# A minibinder for a Shewanella DNA damage-inducible protein

The target is the product of the Shewanella DNA damage-inducible gene in the SOS regulon, dependent on cyclic AMP and H-NS.

Target sequence: MAVITQFVVVRDGVEKMTFTSKKEADAYDKMLDIADSLIPFIDNAECGLDEATTEKLAFYFATHKDDLSSLLKGTSPNVATAPVKKAARKAAEND

Starting binder: SSEVYERLRRRAREEFGDELSEETIDEAARFLVRLAAELGLDGNSPGLIRAFIEIFRFIMRELLS

Folding the sequences together gives this model.
Amino acid sequence: MAVITQFVVVRDGVEKMTFTSKKEADAYDKMLDIADSLIPFIDNAECGLDEATTEKLAFYFATHKDDLSSLLKGTSPNVATAPVKKAARKAAEND
Amino acid sequence: SSEVYERLRRRAREEFGDELSEETIDEAARFLVRLAAELGLDGNSPGLIRAFIEIFRFIMRELLS
Repeated sequence: MAVITQFVVVRDGVEKMTFTSKKEADAYDKMLDIADSLIPFIDNAECGLDEATTEKLAFYFATHKDDLSSLLKGTSPNVATAPVKKAARKAAEND
Repeated sequence: SSEVYERLRRRAREEFGDELSEETIDEAARFLVRLAAELGLDGNSPGLIRAFIEIFRFIMRELLS
């Protein structure tokens, strides 16, 4: 007999995706939050796109946000490589 | 495809040339060409190009702020 644990991501009463890992379910849920934020942003830009296209764009960018962020961060490769300050004492403030 | 790439690169340079290197603009344009093809969208659409620029601006504000 097999016991299966499932994590179901639900939005507005609709089951979106089922995972066997809570970590994966949480990541997917956060991705949906980003997509939800992008939709009104795109709509307010009055791009002349229909609703279906706007939703496709929002979902795609939210899904690939990490890849896109890594791409854009590559614009400042050696600017922030200054040495880390090492003036930290041991965390002994418990005393 | 190559015409879409050139239009996207030119538009991105106009909008982000002071903030992004030419290498990054080139990579961004290549990403958008692939995106348009994967979604079955017309990459030459002015509305789609405008949407790309606004999405990039949104993401850059989160990355740079």

Every complex described here is a computed model, and every binding outcome is a prediction drawn from such models rather than a measurement.

## The binder's second and third helices

Round 1 puts arginine in place of both Leu39, on binder helix 2, and Leu63, on helix 3, and is predicted to impair binding. Neither this variant nor the starting design docks convincingly, so contacts cannot tell us why.

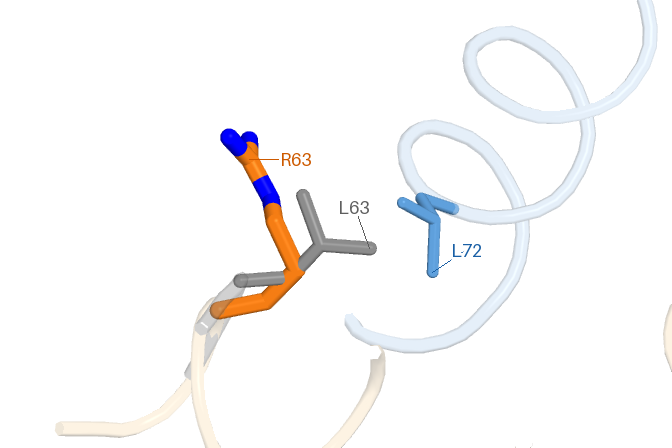
Arginine (orange) in place of binder Leu63 (gray), with target Leu72 (blue). Dashes in these pictures mark polar contacts in a single prediction; the text goes by what most predictions agree on, which may be fewer bonds.

In round 2, valine in place of Phe52 on helix 3 is also predicted to impair binding. It removes hydrophobic surface, but there is still no reliable pose to interpret.

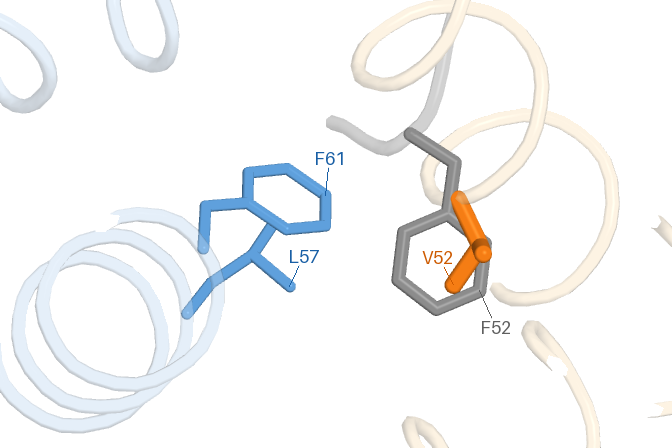
Valine in place of binder Phe52, with target Leu57 and Phe61.

Round 3 tries phenylalanine in place of Leu39, and the prediction is impaired binding. Docking remains uncertain with the larger ring, and the starting design is still the current lead.

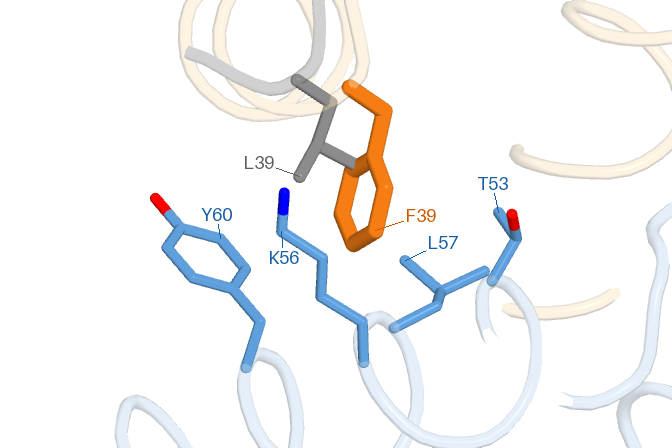
Phenylalanine in place of binder Leu39, with target Thr53, Lys56, Leu57 and Tyr60.

Round 4, phenylalanine in place of Ile59 on helix 3, is predicted to improve binding and becomes the current lead. The binder now adopts a defined pose, with the ring among target Ile34, Leu38, Phe61, Lys65 and Leu68. A broad aromatic side chain probably fills this largely hydrophobic patch better than isoleucine can.

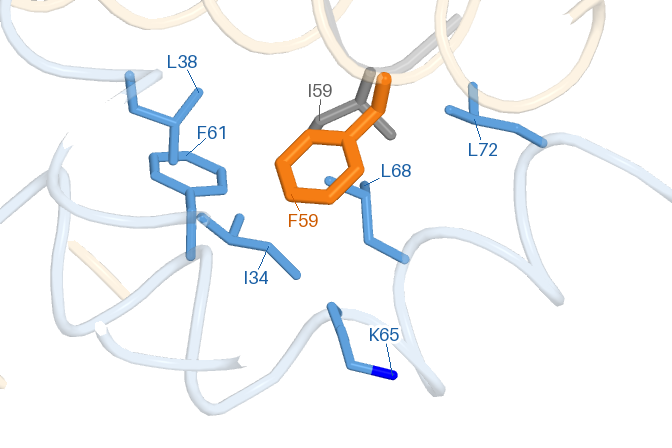
Phenylalanine in place of binder Ile59, with target Ile34, Leu38, Phe61, Lys65 and Leu68.

## Along the face of helix 3

Round 5 puts methionine in place of both Leu48 and Phe58, which is predicted to impair binding severely. In the current lead, the leucine meets target Leu57 and the ring lies against target Ser37, Leu38 and Phe41. The defined pose disappears, perhaps because flexible methionines fit less snugly, though either change could be responsible.

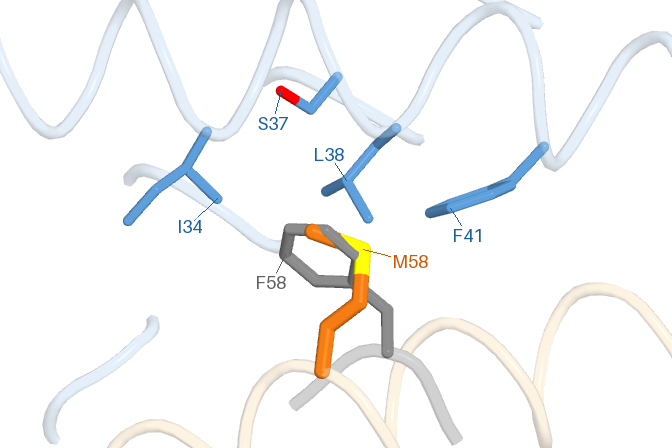
Methionine in place of binder Phe58, with target Ile34, Ser37, Leu38 and Phe41.

Aspartate in place of Glu54, in round 6, is predicted to impair binding greatly. The glutamate rests against target Ala45, and with aspartate the docking becomes uncertain. Since the charge is unchanged, shorter reach or aspartate's poorer helix propensity may be the cause.

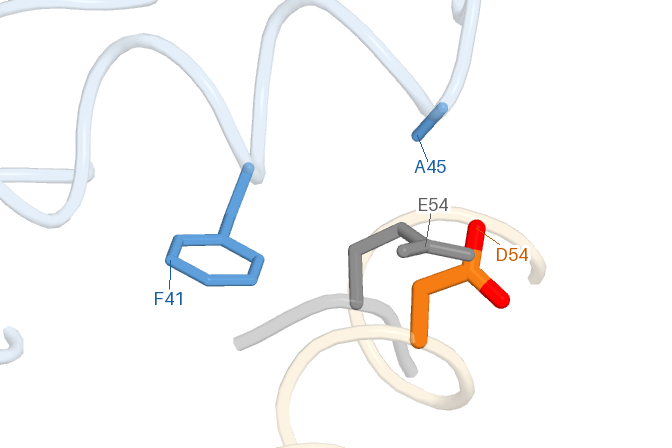
Aspartate in place of binder Glu54, with target Phe41 and Ala45.

Round 7, phenylalanine in place of Leu63, leaves predicted binding about the same and is not kept. Both side chains touch target Ser69 and Leu72, while the ring trades target Lys73 for Lys65 and Leu68. Binder Phe59 loses target Lys65, so contacts seem mostly redistributed.

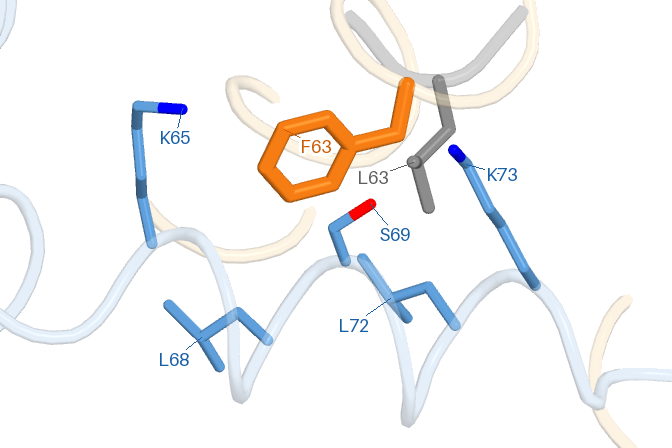
Phenylalanine in place of binder Leu63, with target Lys65, Leu68, Ser69, Leu72 and Lys73.

Round 8 combines phenylalanine in place of Leu35 on helix 2 with methionine in place of Ile55 and valine in place of Leu64 on helix 3. The set is predicted to impair binding. Position 35 loses target Leu57, position 55 exchanges target Leu38 for Leu57, and position 64 makes no lasting contact either way. Binder Leu20, Phe31 and Leu39 also lose contacts, suggesting a poorer fit that cannot be assigned to one change.

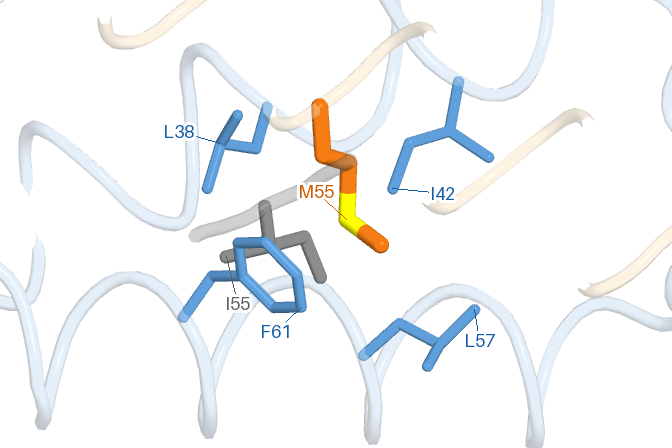
Methionine in place of binder Ile55, with target Leu38, Ile42, Leu57 and Phe61.

With valine in place of Arg10 on helix 1 and asparagine in place of Phe56 on helix 3, round 9 is predicted to impair binding sharply. Arg10 has no consistent target partner, whereas Phe56 sits against target Leu68 and Leu72. The variant no longer docks reliably. A small polar amide would suit those leucines poorly, although the valine may contribute.

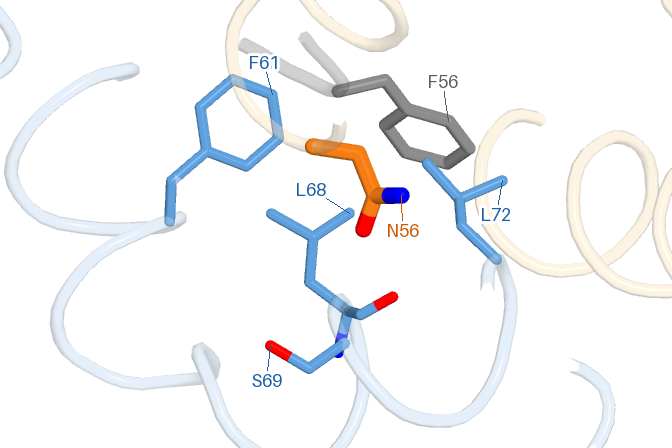
Asparagine in place of binder Phe56, with target Phe61, Leu68, Ser69 and Leu72.

Round 10 tests tyrosine in place of Phe56 alone, and it too is predicted to impair binding severely. One added hydroxyl is enough to leave the pose unresolved. As with asparagine, the likely trouble is a polar group facing target Leu68 and Leu72.

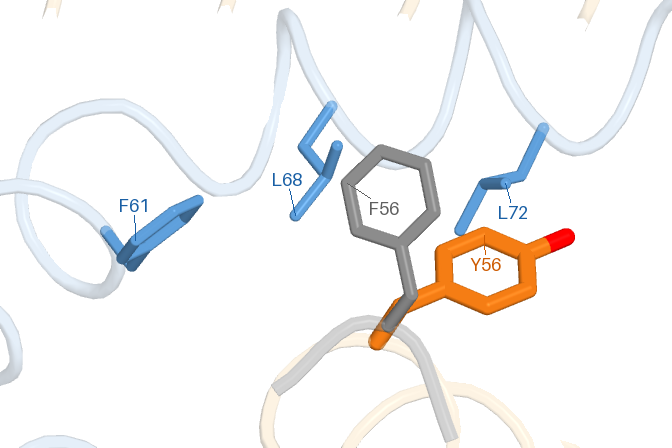
Tyrosine in place of binder Phe56, with target Phe61, Leu68 and Leu72.

## Helix 2 and the ends of helix 3

Round 11 brings serine in place of Leu35 and glutamine in place of Gly47, early in helix 3. The pair is predicted to improve binding greatly and joins Phe59 in the current lead. Where leucine touches target Leu57, Tyr60 and Phe61, serine hydrogen bonds to Tyr60. Glycine only grazes a target loop, while glutamine lies along its Cys47, Gly48 and Leu49. The backbone of binder Leu39 also gains a hydrogen bond to target Lys56, perhaps because helix 2 can sit closer. Neither change is tested alone.

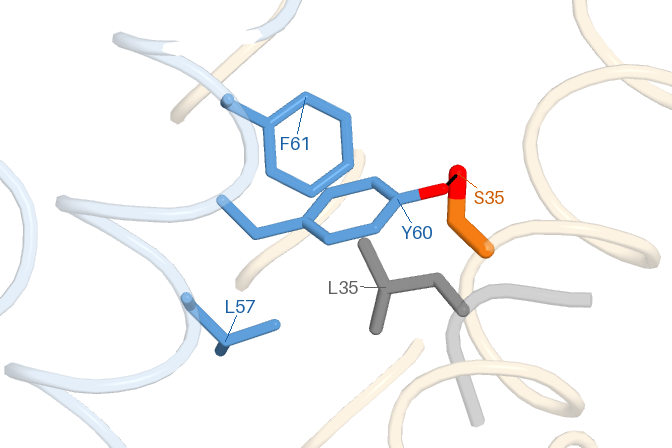
Serine in place of binder Leu35, with target Leu57, Tyr60 and Phe61.

In round 12, arginine in place of Glu27 on helix 2 and phenylalanine in place of Leu63 make no appreciable difference to predicted binding, and both are dropped. Position 27 touches target Leu71 with either charge, as might be expected beside an uncharged partner. Position 63 keeps target Ser69 and Leu72 but loses Lys73.

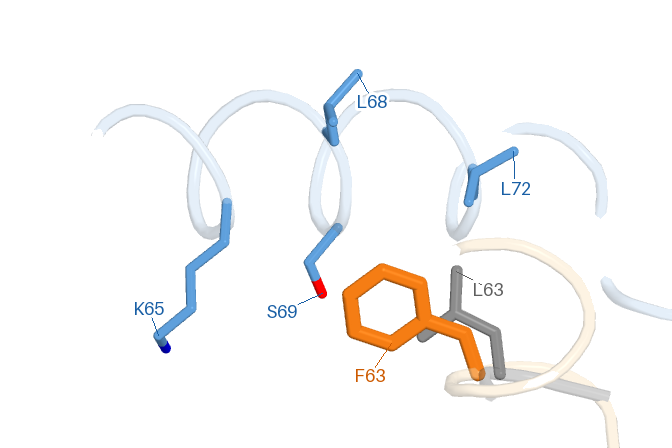
Phenylalanine in place of binder Leu63, with target Lys65, Leu68, Ser69 and Leu72.

Isoleucine in place of Ala51 on helix 3, in round 13, is predicted to be roughly neutral, so alanine stays. The larger side chain reaches beyond target Cys47 to Leu49 and Leu57. Binder Thr24 and Glu27, however, let go of target Leu71, which may offset the gain.

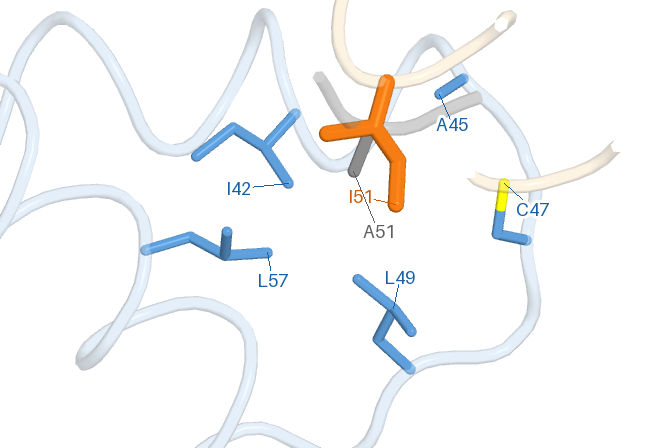
Isoleucine in place of binder Ala51, with target Ile42, Ala45, Cys47, Leu49 and Leu57.

Round 14 has glutamine in place of Glu23 and aspartate in place of Glu27 on helix 2, plus isoleucine in place of Leu48. Together they are predicted to improve binding, and all enter the current lead. Local contacts explain little: position 23 loses a faint touch on target Thr75, position 27 keeps target Leu71, and position 48 leaves target Leu57 to brush Leu49 and Thr53. The benefit may be indirect, since binder Phe52 now reaches target Leu57 and binder Leu64 meets target Ser69 and Leu72.

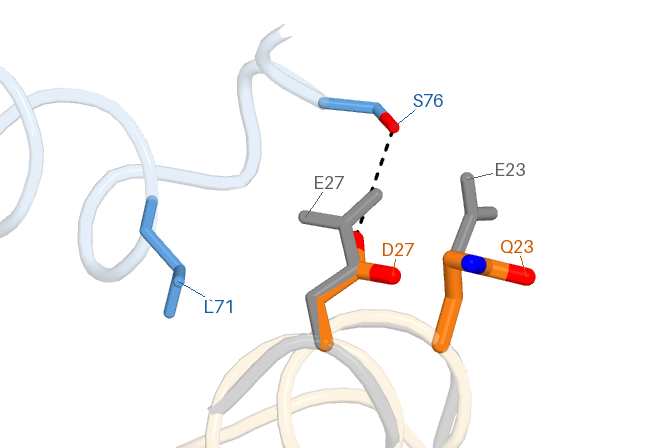
Aspartate in place of binder Glu27 and glutamine in place of Glu23, with target Leu71 and Ser76.

## The aromatic center and its rim

Round 15, isoleucine in place of Phe58 and tyrosine in place of Phe59, is predicted to impair binding. Isoleucine keeps target Leu38 and Phe41 but loses Ser37. Tyrosine retains target Lys65 and Leu68, adds Leu38, and swaps packing against Phe61 for a hydrogen bond to its backbone. That bond may not repay the cost of burying a hydroxyl or losing the neighboring ring.

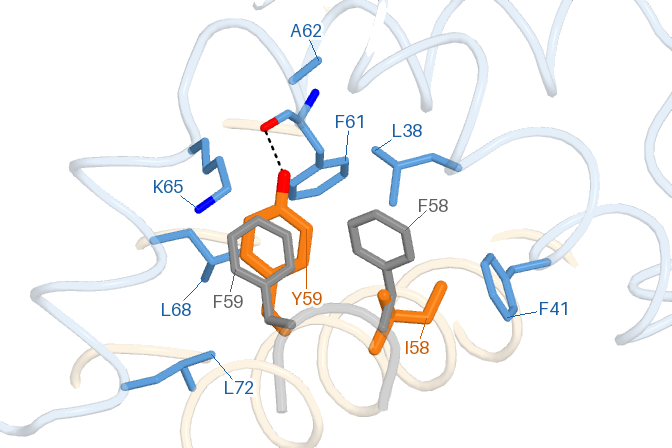
Isoleucine in place of binder Phe58 and tyrosine in place of Phe59, with target Leu38, Phe41, Phe61, Lys65 and Leu68.

Methionine in place of Ser35 and tryptophan in place of Arg57 on helix 3 make up round 16, which is predicted to impair binding heavily. Methionine reaches target Leu57, but the hydrogen bond to target Tyr60 goes, as does the one from binder Leu39 to target Lys56. Arg57 only skims target Phe41, and tryptophan finds no steady partner. This fits a preference for serine at 35, without clearing the tryptophan.

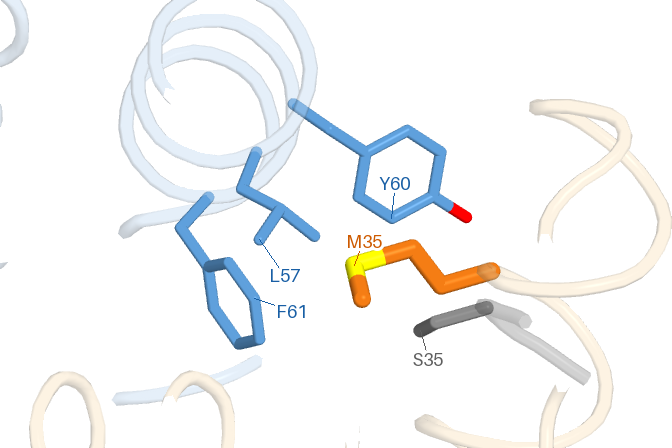
Methionine in place of binder Ser35, with target Leu57, Tyr60 and Phe61.

Round 17 puts valine in place of Thr24 and arginine in place of Asp27 on helix 2, with leucine in place of Phe52. The combination is predicted to impair binding. Position 24 moves from target Leu71 to Leu72, and arginine adds a hydrogen bond to the backbone of target Gly74. Position 52, though, loses target Leu57, binder Phe56 loses target Leu68, and the bond to target Lys56 breaks. These losses plausibly outweigh the gain at the rim.

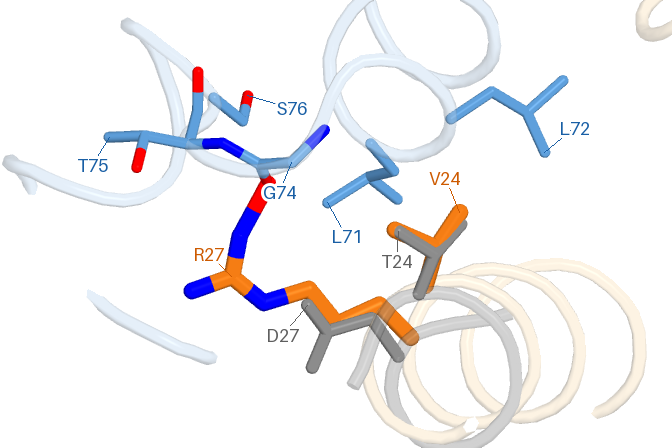
Arginine in place of binder Asp27 and valine in place of Thr24, with target Leu71, Leu72 and Gly74.

In round 18, valine in place of Thr24 and phenylalanine in place of Leu63 leave predicted binding essentially unchanged, and neither is kept. Valine holds target Leu71 and adds Leu72. Leu63 by now rests on target Ile34, whereas the ring makes only glancing contacts, so small gains and losses may cancel.

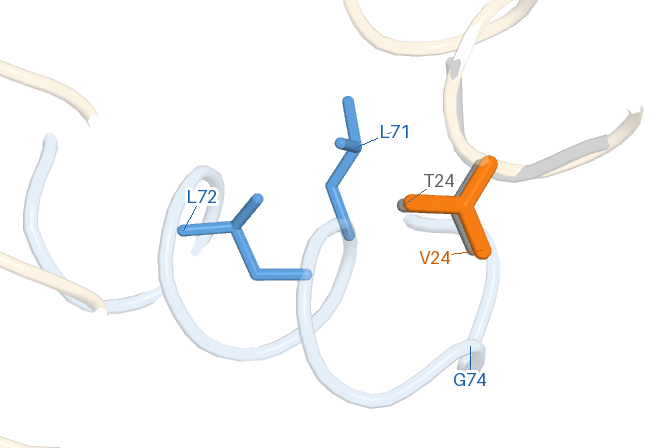
Valine in place of binder Thr24, with target Leu71, Leu72 and Gly74.

## The whole interface

The best design is the lead from round 14, carrying Gln23, Asp27, Ser35, Gln47, Ile48 and Phe59. Its interface is modeled with confidence, and it is predicted to bind far better than the start.

Final binder: SSEVYERLRRRAREEFGDELSEQTIDDAARFLVRSAAELGLDGNSPQIIRAFIEIFRFFMRELLS

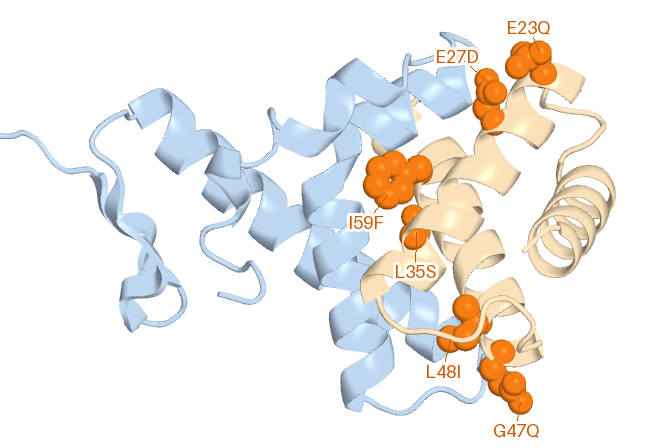
The final complex, with the target pale blue, the binder pale orange and side chains that differ from the start as orange spheres.

The predictions favor a hydrophobic face on binder helix 3: Phe59 against target Phe61, Lys65 and Leu68, Phe56 against target Leu68 and Leu72, and Phe52, Ile55 and Phe58 covering target Leu38, Phe41, Ile42 and Leu57. Around it they favor polar side chains of suitable length: a long glutamate at 54, a small serine at 35 bonding to target Tyr60, and glutamine at 47 along the target's Cys47 loop, though the last two share their credit.

They disfavor polar groups at binder position 56 and shorter side chains at 52 or 54. Judging only from combined changes, they also disfavor bulk at 35 and loss of the ring at 58. Extra hydrophobic surface at 24, 51 or 63 brings no predicted gain.